# Reading a minibinder interface on a phytanoyl-CoA dioxygenase, one mutant at a time

## The surface being covered

The binder covers a patch made of target strands and the loops beside them, with greasy, polar and positively charged spots close together. The target is a phytanoyl-CoA dioxygenase from Phycisphaerales, possibly one domain of it; the family is known for iron- and 2-oxoglutarate-dependent oxygenases. The binder is a 93-residue minibinder. Both the structures and the binding outcomes here were computed from models of the complex, not measured, so whether any of these designs really binds is unknown.

Target sequence: MNDLLLPSRSMFERDGFFLLRTGCSAQLLEQLQNSVANIDGPGQRQFDEAGAPIDRILSEPKIESYLDCFLGVGFFRVRTIVFDKTPDANWGVPPHRDTTICVQQKVDVAGFGPWSVKAGVPHVQPPSEVLDSMVTIRVHLDDATRDTGGLLVWPGSHKMEEQVWSHEDAVQCEAKAGDVLFMRPRLVHASGKMIISGRRRIVHIELANRELPGRLDWRR

Starting binder: DDDGDLGVRIRQEIVAPDGSVSRRIAFRGVLPLENSTDTYENTLSDGRVLTAEVTPEPNVDAEPTIELVSSDSDVSDEEVSELVDDMLAQMRF

Modelled complex:
């Protein structure tokens, strides 16, 4: 592990999130912005299957170094989603945790459930230990502020069991295009409605470093 | 149930010609990500499986419509509410 990143690792473990400024090169950022230009609606699941340059994100030197630090070597992506908040698709999201994973097929394994199918792909809620061993990155393709419905996070909430969260304790995660937010899945987060004209595009990538039990397989 | 206005607002039962029962429920709070029909399952304590089918509305201001499909008319309001709560938790990403 790179010793220069130990303070950042401590912050990530404490807070459940870490904002990496200028994680994407200008060239990759432009390529990603072009890749999402034709999305119809508020987002798209399985975005890496649509030919997006997702592997380039994971190869960016800064991003890869922090993934190695926070998650460990040998990580692999397990879900990719694009979000595209616009005035026409403008809905607030109340405080929540990300609680599901994509798998190849439904297989009953103790501790896994409930099940769903979204955009043709099986999803399941795994035990919390699976979620706690994952990292999510959110690549900002646009500036994100409170007024554009940027993300609110509750620091340390990934380690807590509370279900009710005061907005006074939230932190506004303001970001510039090209910044990369690292999150634990169980970090409580929310977003407000966009109150000014604008756009907020995010490439959301979930990564794991361990296989699932039994006959369950990640859908990668 | 005032946990952020995500509760059930409209309930309608439709009995199909084959005797199966479906229930329509309106909810709010989470915008569907894609224009796709998604399904959600909940296994009840007695082992029965309830399935919800969610069809997004074409108008972004409209609430999504849930159609619950069950051959068992004895499914309680509490069991329906649990399925909706589980579904809403999963829809948030």
């Amino acid at each position: 592990m790179n010793d220069l990143l130990l303070p950042s690792r401590s912050m990530f473990e404490r807070d459940g999130f870490f904002l990496l400024r200028t994680g994407c090169s200008a060239q990759l950022l432009e390529q990603l912005q072009n890749s999402v230009a034709n999305i119809d609606g508020p987002g798209q699941r399985q975005f890496d299957e649509a030919g997006a340059p997702i592997d380039r994100i994971l190869s960016e030197p800064k991003i890869e170094s922090y993934l190695d630090c926070f998650l460990g070597v040998g990580f692999f992506r397990v879900r990719t989603i694009v979000f595209d908040k616009t005035p026409d698709a403008n809905w607030g999201v109340p405080p929540h945790r990300d609680t599901t994973i994509c798998v190849q097929q439904k297989v009953d394994v103790a501790g896994f459930g409930p099940w769903s199918v979204k955009a043709g792909v099986p999803h399941v809620q795994p035990p919390s230990e699976v979620l706690d061993s994952m990292v999510t990155i959110r690549v900002h393709l646009d500036d994100a502020t409170r007024d554009t419905g940027g993300l609110l996070v509750w620091p340390g909430s990934h380690k807590m069991e509370e279900q009710v969260w005061s907005h006074e304790d939230a932190v506004q995660c303001e970001a510039k295009a090209g910044d990369v937010l690292f999150m634990r899945p169980r970090l409580v987060h929310a977003s407000g409605k966009m109150i000014i004209s604008g756009r907020r595009r995010i490439v959301h990538i979930e990564l794991a470093n361990r296989e699932l039990p039994g006959r369950l397989d990640w859908r990668r | 149930d005032d946990d952020g206005d995500l509760g059930v607002r409209i309930r309608q039962e439709i009995v199909a010609p084959d005797g199966s029962v479906s229930r329509r429920i309106a909810f709010r709070g989470v915008l569907p990500l894609e224009n796709s029909t998604d399904t959600y399952e909940n296994t009840l304590s007695d082992g029965r499986v309830l399935t919800a089918e969610v069809t997004p509305e074409p108008n972004v201001d409209a609430e999504p419509t849930i159609e619950l499909v069950s051959s068992d008319s004895d499914v309680s309001d509490e069991e329906v509410s649990e399925l909706v709560d589980d579904m809403l938790a999963q829809m948030r990403f």

In the starting model, binder strand 3 paired with the target strand around W115 and V117. There T39 made backbone hydrogen bonds to V117, and E41 did the same with W115 while its side chain formed a salt bridge with K106. Beside the strand, the binder loop placed L33 against target G43, R45 and F83, and the E34 side chain hydrogen-bonded to the backbone of R45. At the binder's C-terminal end, Q90 reached T100, S116 and K118, R92 lay against H96, and F93 touched F83.

Each mutant below was built on the best design so far, called the parent.

## The pairing strand and the C-terminal end

The first mutant was E34K + Y40F, and it was predicted to be unfavorable for binding, so the starting design remained the parent. E34 had been bonded to the backbone of target R45, and Y40 had rested on S116 and K118. The mutant's model was too uncertain to show what replaced those contacts. A likely problem is that K34 put a positive charge near R45, though Y40F changed at the same time.

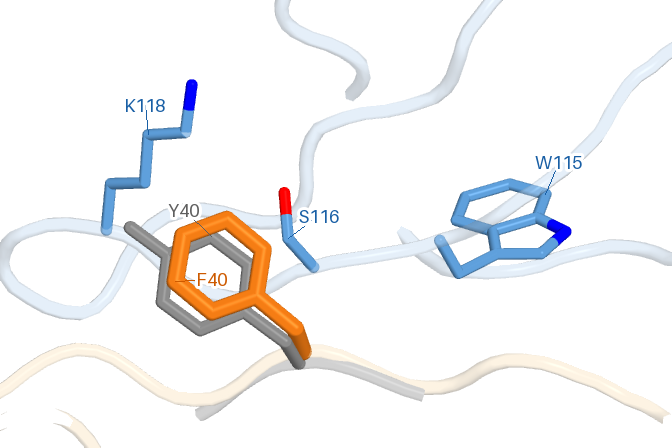
Close-up of Y40F with target residues W115, S116 and K118; the old side chain is gray, the new one orange and the target's residues blue. These views use one predicted model apiece and draw its polar contacts as dashes; a bond that most other predictions lack is treated as absent in the text.

Next came M91L + R92Y + F93N, which was predicted to make the binder bind the target better, and it became the new parent. M91 had made no lasting contact, and L91 lightly met target R45 and K118. Y92 kept the contact with H96 and added V93 and P94. N93 gave up F83, but its side chain now hydrogen-bonded to R79, T100 and the backbone of T99 and T100. The gain may reflect a small polar residue suiting this polar corner better than phenylalanine, but the three mutations were not separated.

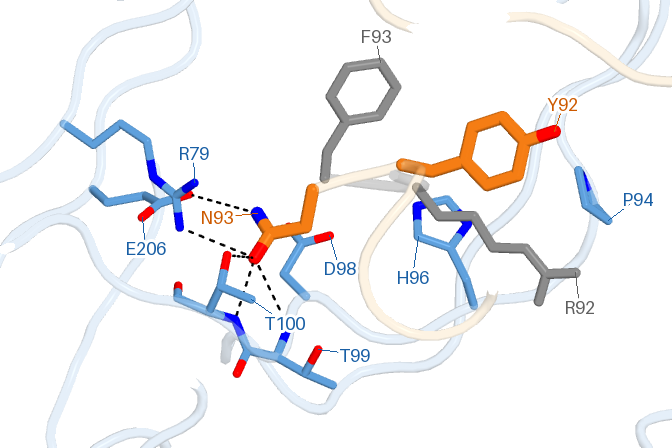
Close-up of F93N and R92Y with target residues R79, P94, H96, D98, T99, T100 and E206.

L33F + Y92R, compared with the parent, was predicted to reduce affinity for the target, and the parent stayed. F33 touched more than L33 had, adding target R45 and I81 to G43 and F83. R92, a return to the starting residue, kept only a slight contact with V93 and lost P94 and H96. The bond from E34 to the backbone of R45 also disappeared. One inference is that the larger ring at 33 disturbed its neighbor, but the loss of Y92 could matter as much.

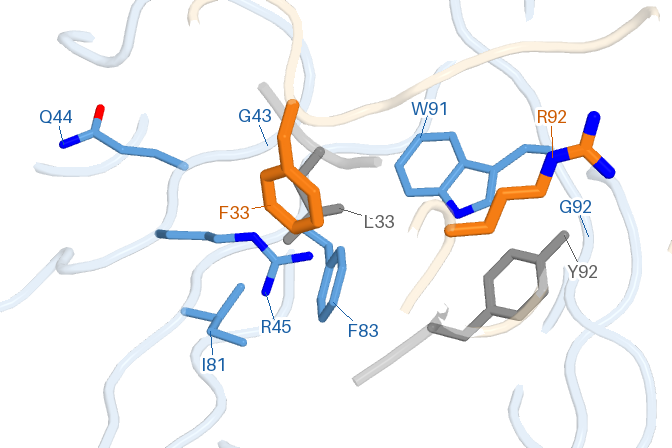
Close-up of L33F and Y92R with target residues G43, Q44, R45, I81, F83, W91 and G92.

In silico, the D2M + Q90Y mutant's affinity declined sharply relative to the parent, which was kept. Position 2 touched nothing before or after. Q90 had rested on target T100 and used its side chain to hydrogen-bond to S116 and the backbone of P114. Y90 kept the backbone bond to K118 and leaned on that residue, but its side chain made none of the old hydrogen bonds, and the whole binder moved. Tyrosine is probably too bulky to stand in for the compact amide here.

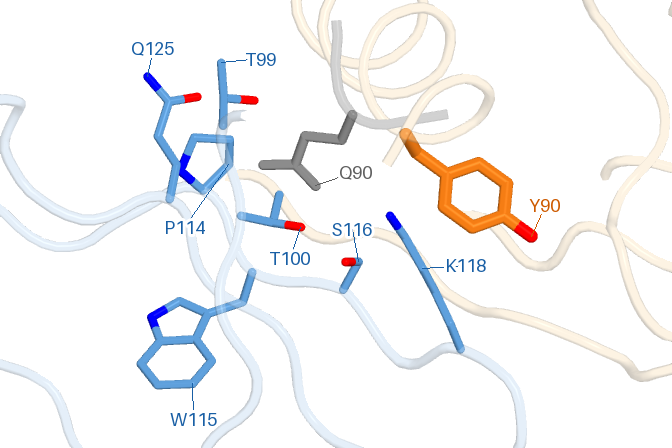
Close-up of Q90Y with target residues T99, T100, P114, W115, S116, K118 and Q125.

## The R45 patch and the K106 salt bridge

Against the target, the D3E + E34R mutant was predicted to perform better than the parent, and it was carried forward. E3 gained a contact with target K193, where D3 had none. R34 lost everything E34 had held at Q44 and R45, keeping only a faint touch on P42. Nearby, L33 regained R45 and S36 met A119. The attraction between E3 and K193 may have helped, but the contacts do not clearly explain why losing E34 was tolerated.

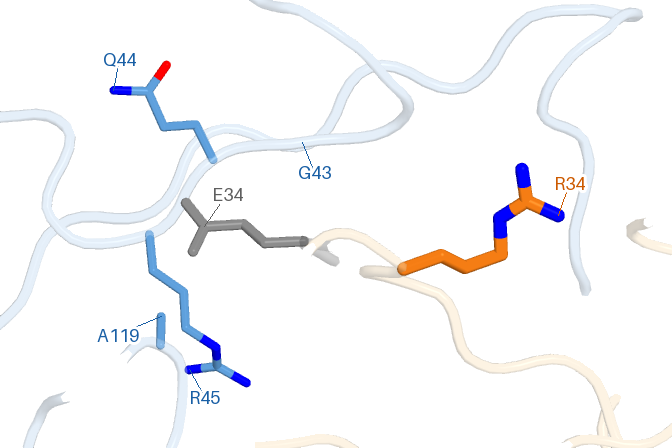
Close-up of E34R with target residues G43, Q44, R45 and A119.

The binder bearing E3A + R34K + E41R was predicted to underperform the parent by a wide margin, so it was dropped. E3 had touched target K193, R34 had grazed P42, and E41 had bridged to K106 while its backbone paired with W115. The model of the mutant was not reliable enough to assign new contacts. Putting arginine where glutamate had faced K106 would replace attraction with repulsion, a plausible cause, although the other two mutations may have contributed.

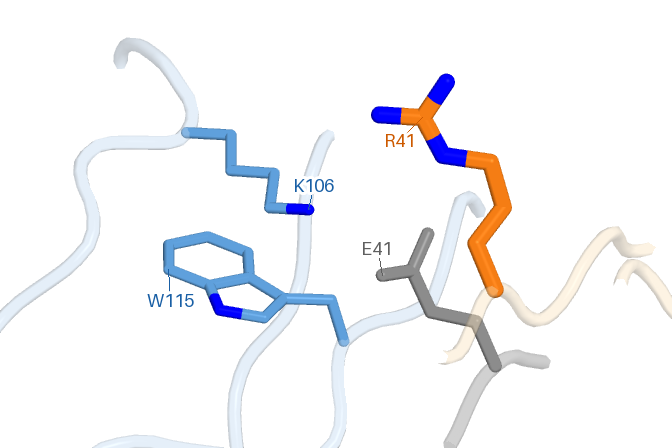
Close-up of E41R with target residues K106 and W115.

R34E + D61P was predicted to be strongly favorable for binding, and it became the new parent. E34, the starting residue, was back against target Q44 and R45, with its side chain again bonded to the backbone of R45. D61 had no contact with the target, and neither did P61. The binder also shifted, bringing L31 onto P42 and W91 and Y40 onto P114. An acid beside R45 makes sense by charge, but a contribution from P61 through the binder's own fold cannot be excluded.

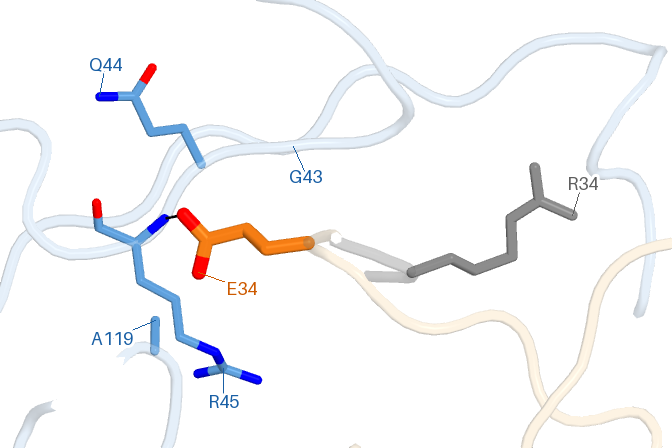
Close-up of R34E with target residues G43, Q44, R45 and A119.

The mutant V30L + E34W was predicted to bind the target much worse, and the parent was retained. L30 picked up target K193. W34 spread over G43, Q44, R45, I81 and F83, more than E34 had touched, but lost the bond to the backbone of R45. At the same time, L33 came off G43 and R45, and L31 came off P42. The large ring probably crowded out its neighbors, so a wider contact was not a better one.

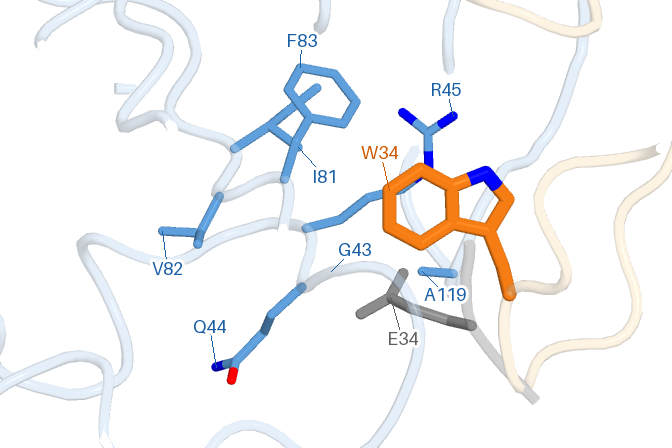
Close-up of E34W with target residues G43, Q44, R45, I81, V82, F83 and A119.

D2Y + N93T, compared with the parent, was predicted to preserve affinity for the target; with no gain, the parent stayed. Position 2 remained clear of the target. In the parent's current model, N93 touched only target H96, its earlier hydrogen bonds no longer being present. T93 kept H96 and added V93 of the target. Both side chains are small and polar, which probably explains the even result.

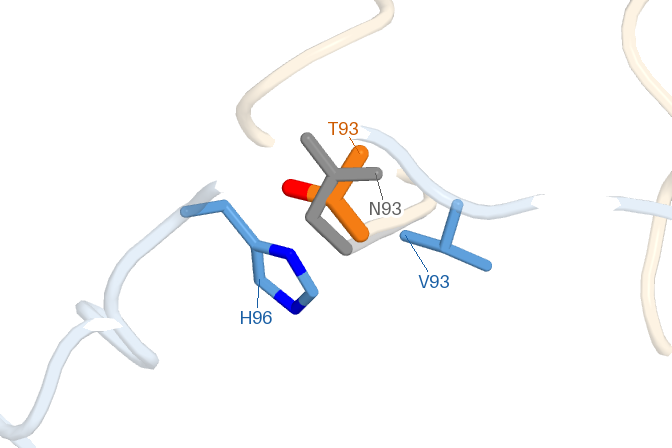
Close-up of N93T with target residues V93 and H96.

In silico, affinity for the E34Q + L91M mutant fell far below that of the parent, which was kept. Q34 lost target Q44 and R45 altogether. M91, the starting residue, lost both the contact with K118 and the backbone hydrogen bond to it. L31 and Y40 also let go of their partners, while L6 moved onto P42, A89 and N90. Glutamine is close to glutamate in size, so the missing negative charge is a reasonable suspect, but L91M shares the blame.

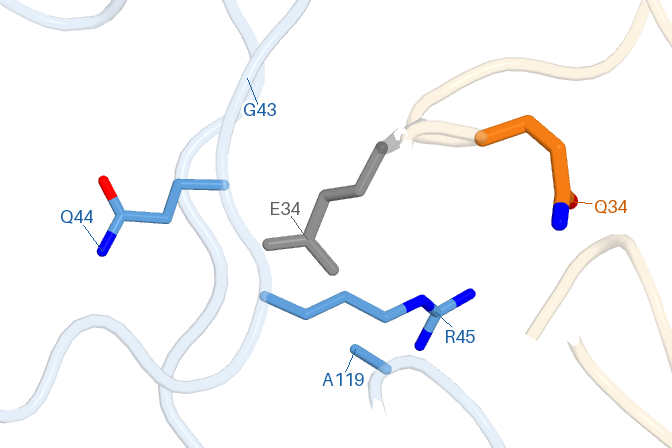
Close-up of E34Q with target residues G43, Q44, R45 and A119.

Against the target, the Y40F + E41I + Q90M mutant was predicted to perform worse than the parent and was not carried forward. F40 kept target P114 and added S116. I41 kept its backbone pairing with W115 but lost the salt bridge to K106. M90 touched T100, P114 and Q125, yet no longer had the side-chain bond to the backbone of P114. More greasy contact probably did not repay the lost charged and polar interactions, though the three effects cannot be separated.

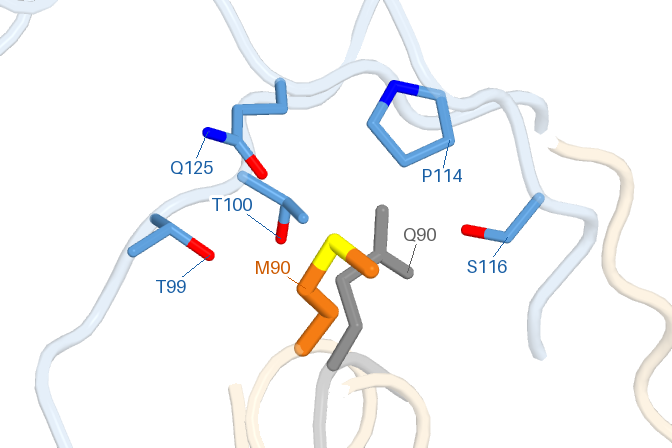
Close-up of Q90M with target residues T99, T100, P114, S116 and Q125.

## The loop from V30 to E34 and its neighbors

The binder bearing V30I + E34Q was predicted to underperform the parent, which remained in place. I30 brushed target W91, which V30 had not. Q34 again lost Q44, R45 and the bond to the R45 backbone. L31 came away from P42 and W91, and L91 from K118. Loss of the negative charge near R45 again fits the result, with V30I as a possible contributor.

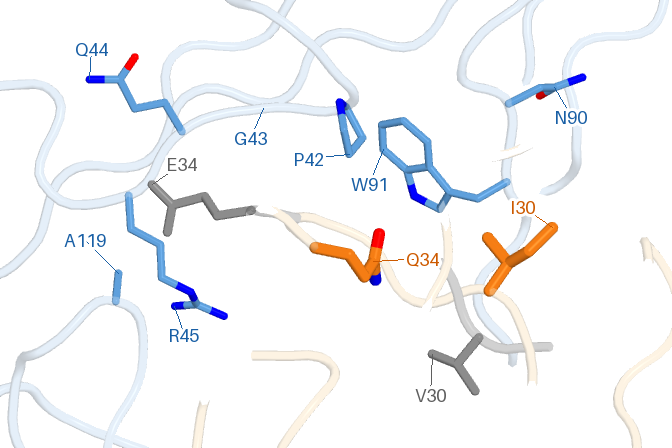
Close-up of E34Q and V30I with target residues P42, G43, Q44, R45, N90, W91 and A119.

L31V + E34M was predicted to be unfavorable for binding, and the parent stayed. L31 had filled a spot between target P42, A89 and W91, and the shorter V31 kept only W91. M34 lay on G43, Q44, R45 and F83 but had no bond to the backbone of R45. The binder shifted, and L33 lost G43 and R45. Methionine cannot supply the charge of glutamate, which may be the main fault, but V31 also gave up contact.

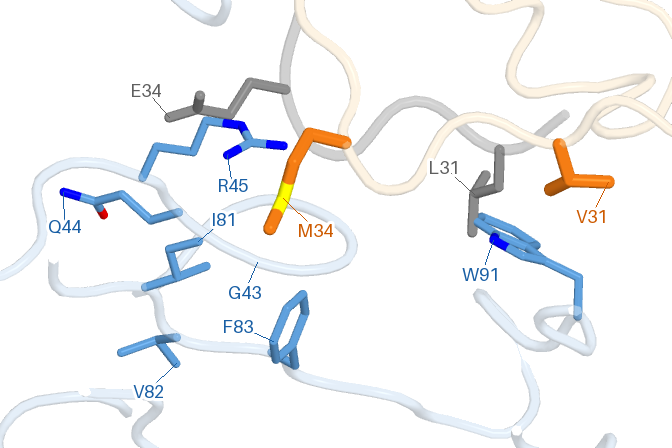
Close-up of E34M and L31V with target residues G43, Q44, R45, I81, V82, F83 and W91.

The D2F + L31Q + L33Y mutant was predicted to bind the target worse, so the parent was kept. F2 touched nothing, as D2 had. Y33 held the same target residues as L33: G43, R45 and F83. Q31, however, lost P42, A89 and W91. A polar side chain probably suits that greasy spot poorly, although a cost from Y33 cannot be ruled out.

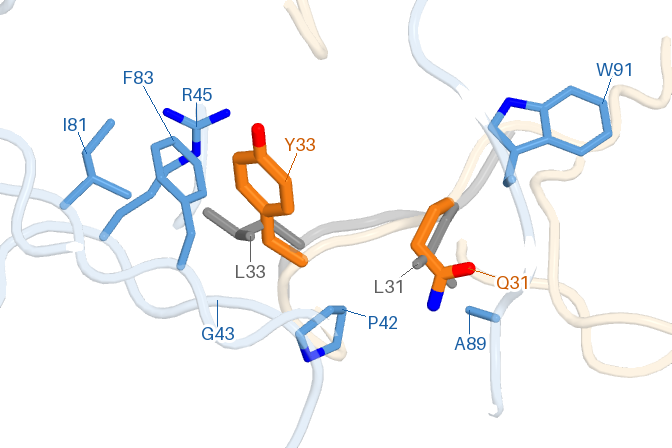
Close-up of L33Y and L31Q with target residues P42, G43, R45, I81, F83, A89 and W91.

P32F + L33I + N42I, compared with the parent, was predicted to reduce affinity for the target by a large amount, and it was discarded. F32 met target P42 as lightly as P32 had. I33 kept G43, R45 and F83 and added Q44. N42 had touched P114, but I42 touched nothing. Y40 also left P114, and Q90 lost T100 and the backbone of P114. These losses around P114 fit the decline, but the contacts do not show which mutation caused it.

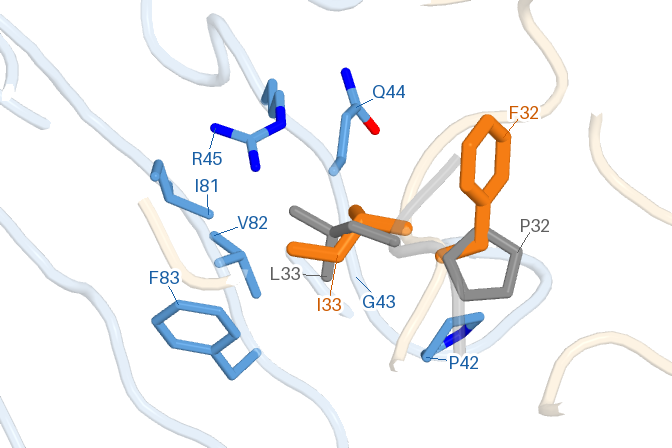
Close-up of L33I and P32F with target residues P42, G43, Q44, R45, I81, V82 and F83.

In silico, the L33H + L91Q mutant's affinity also declined steeply relative to the parent, which stayed. H33 gave up target G43, R45 and F83 for a faint touch on Q44. Q91 kept its backbone bond to K118 and added side-chain bonds to S116 and K118. Q90 swapped its bond to the backbone of P114 for one to Q125. The polar histidine was probably a poor replacement for leucine beside F83, though L91Q was not tested alone.

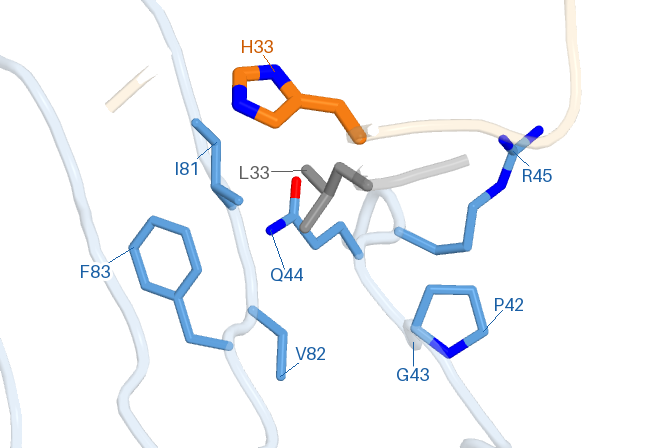
Close-up of L33H with target residues P42, G43, Q44, R45, I81, V82 and F83.

Against the target, the L33I + N42H mutant was predicted to perform far worse than the parent, and it was not kept. I33 held target G43, R45 and F83 and even gained a backbone pairing with G43. H42 lost P114. L31 left P42 and W91, and Y40 moved from P114 to S116 and K118. The contacts at 33 do not explain the drop; the loss around P114 is a more likely clue.

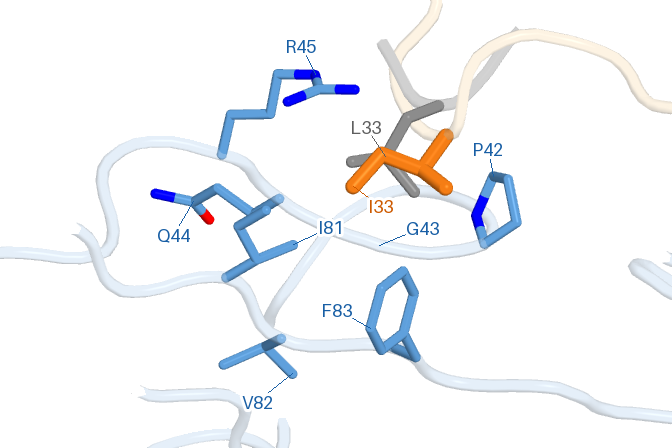
Close-up of L33I with target residues P42, G43, Q44, R45, I81, V82 and F83.

## The whole interface and what it asks for

The best design overall was therefore the R34E + D61P mutant. It differed from the start by D3E, D61P, M91L, R92Y and F93N, and was predicted to bind far better than the start.

Final binder: DDEGDLGVRIRQEIVAPDGSVSRRIAFRGVLPLENSTDTYENTLSDGRVLTAEVTPEPNVPAEPTIELVSSDSDVSDEEVSELVDDMLAQLYN

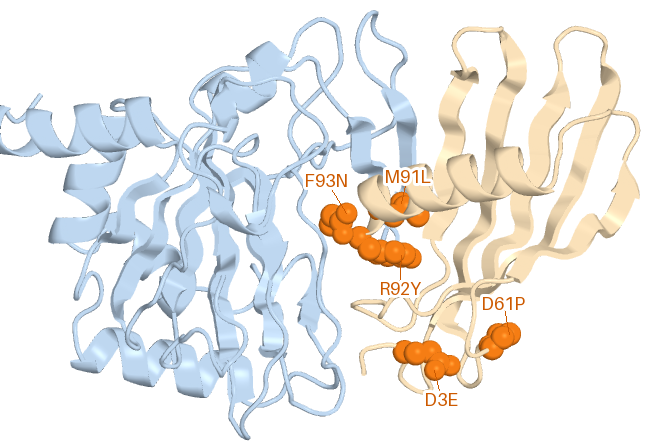
The whole final complex, with the target pale blue, the binder pale orange and the side chains that differ from the start as orange spheres.

The predictions favor a negatively charged residue at binder position 34, next to target R45. Glutamate's return came with a large gain, while lysine, glutamine, methionine and tryptophan all appeared in losing mutants. Arginine is the caution: it arrived in a winning pair, so position 34 does not decide everything.

Leucine is favored at 31, against P42, A89 and W91, and at 33, against G43, R45 and F83. Every replacement tried at either position came in a losing mutant, but always with company. At 33, phenylalanine, tyrosine and isoleucine kept their contacts and still lost, so contact alone is a poor guide.

On the pairing strand, the predictions favor glutamate at 41, facing K106; neither arginine nor isoleucine held up. N42 is best left near P114, and Y40F brought no gain in either mutant that carried it. D38 and T39, which bond to A119 and V117, were never varied.

At the C-terminal end, glutamine at 90 suits T100 and the backbone of P114 better than tyrosine or methionine did. Leucine at 91 and tyrosine at 92 are supported, though only through combined mutations. Position 93 seems to want something small and polar, with asparagine and threonine about equal. Glutamate at 3, near K193, is a reasonable choice with thinner support.

What to avoid is positive charge facing K106, polar side chains in the greasy spots under L31 and L33, and bulk that gains contact at 34 or 90 by giving up a hydrogen bond.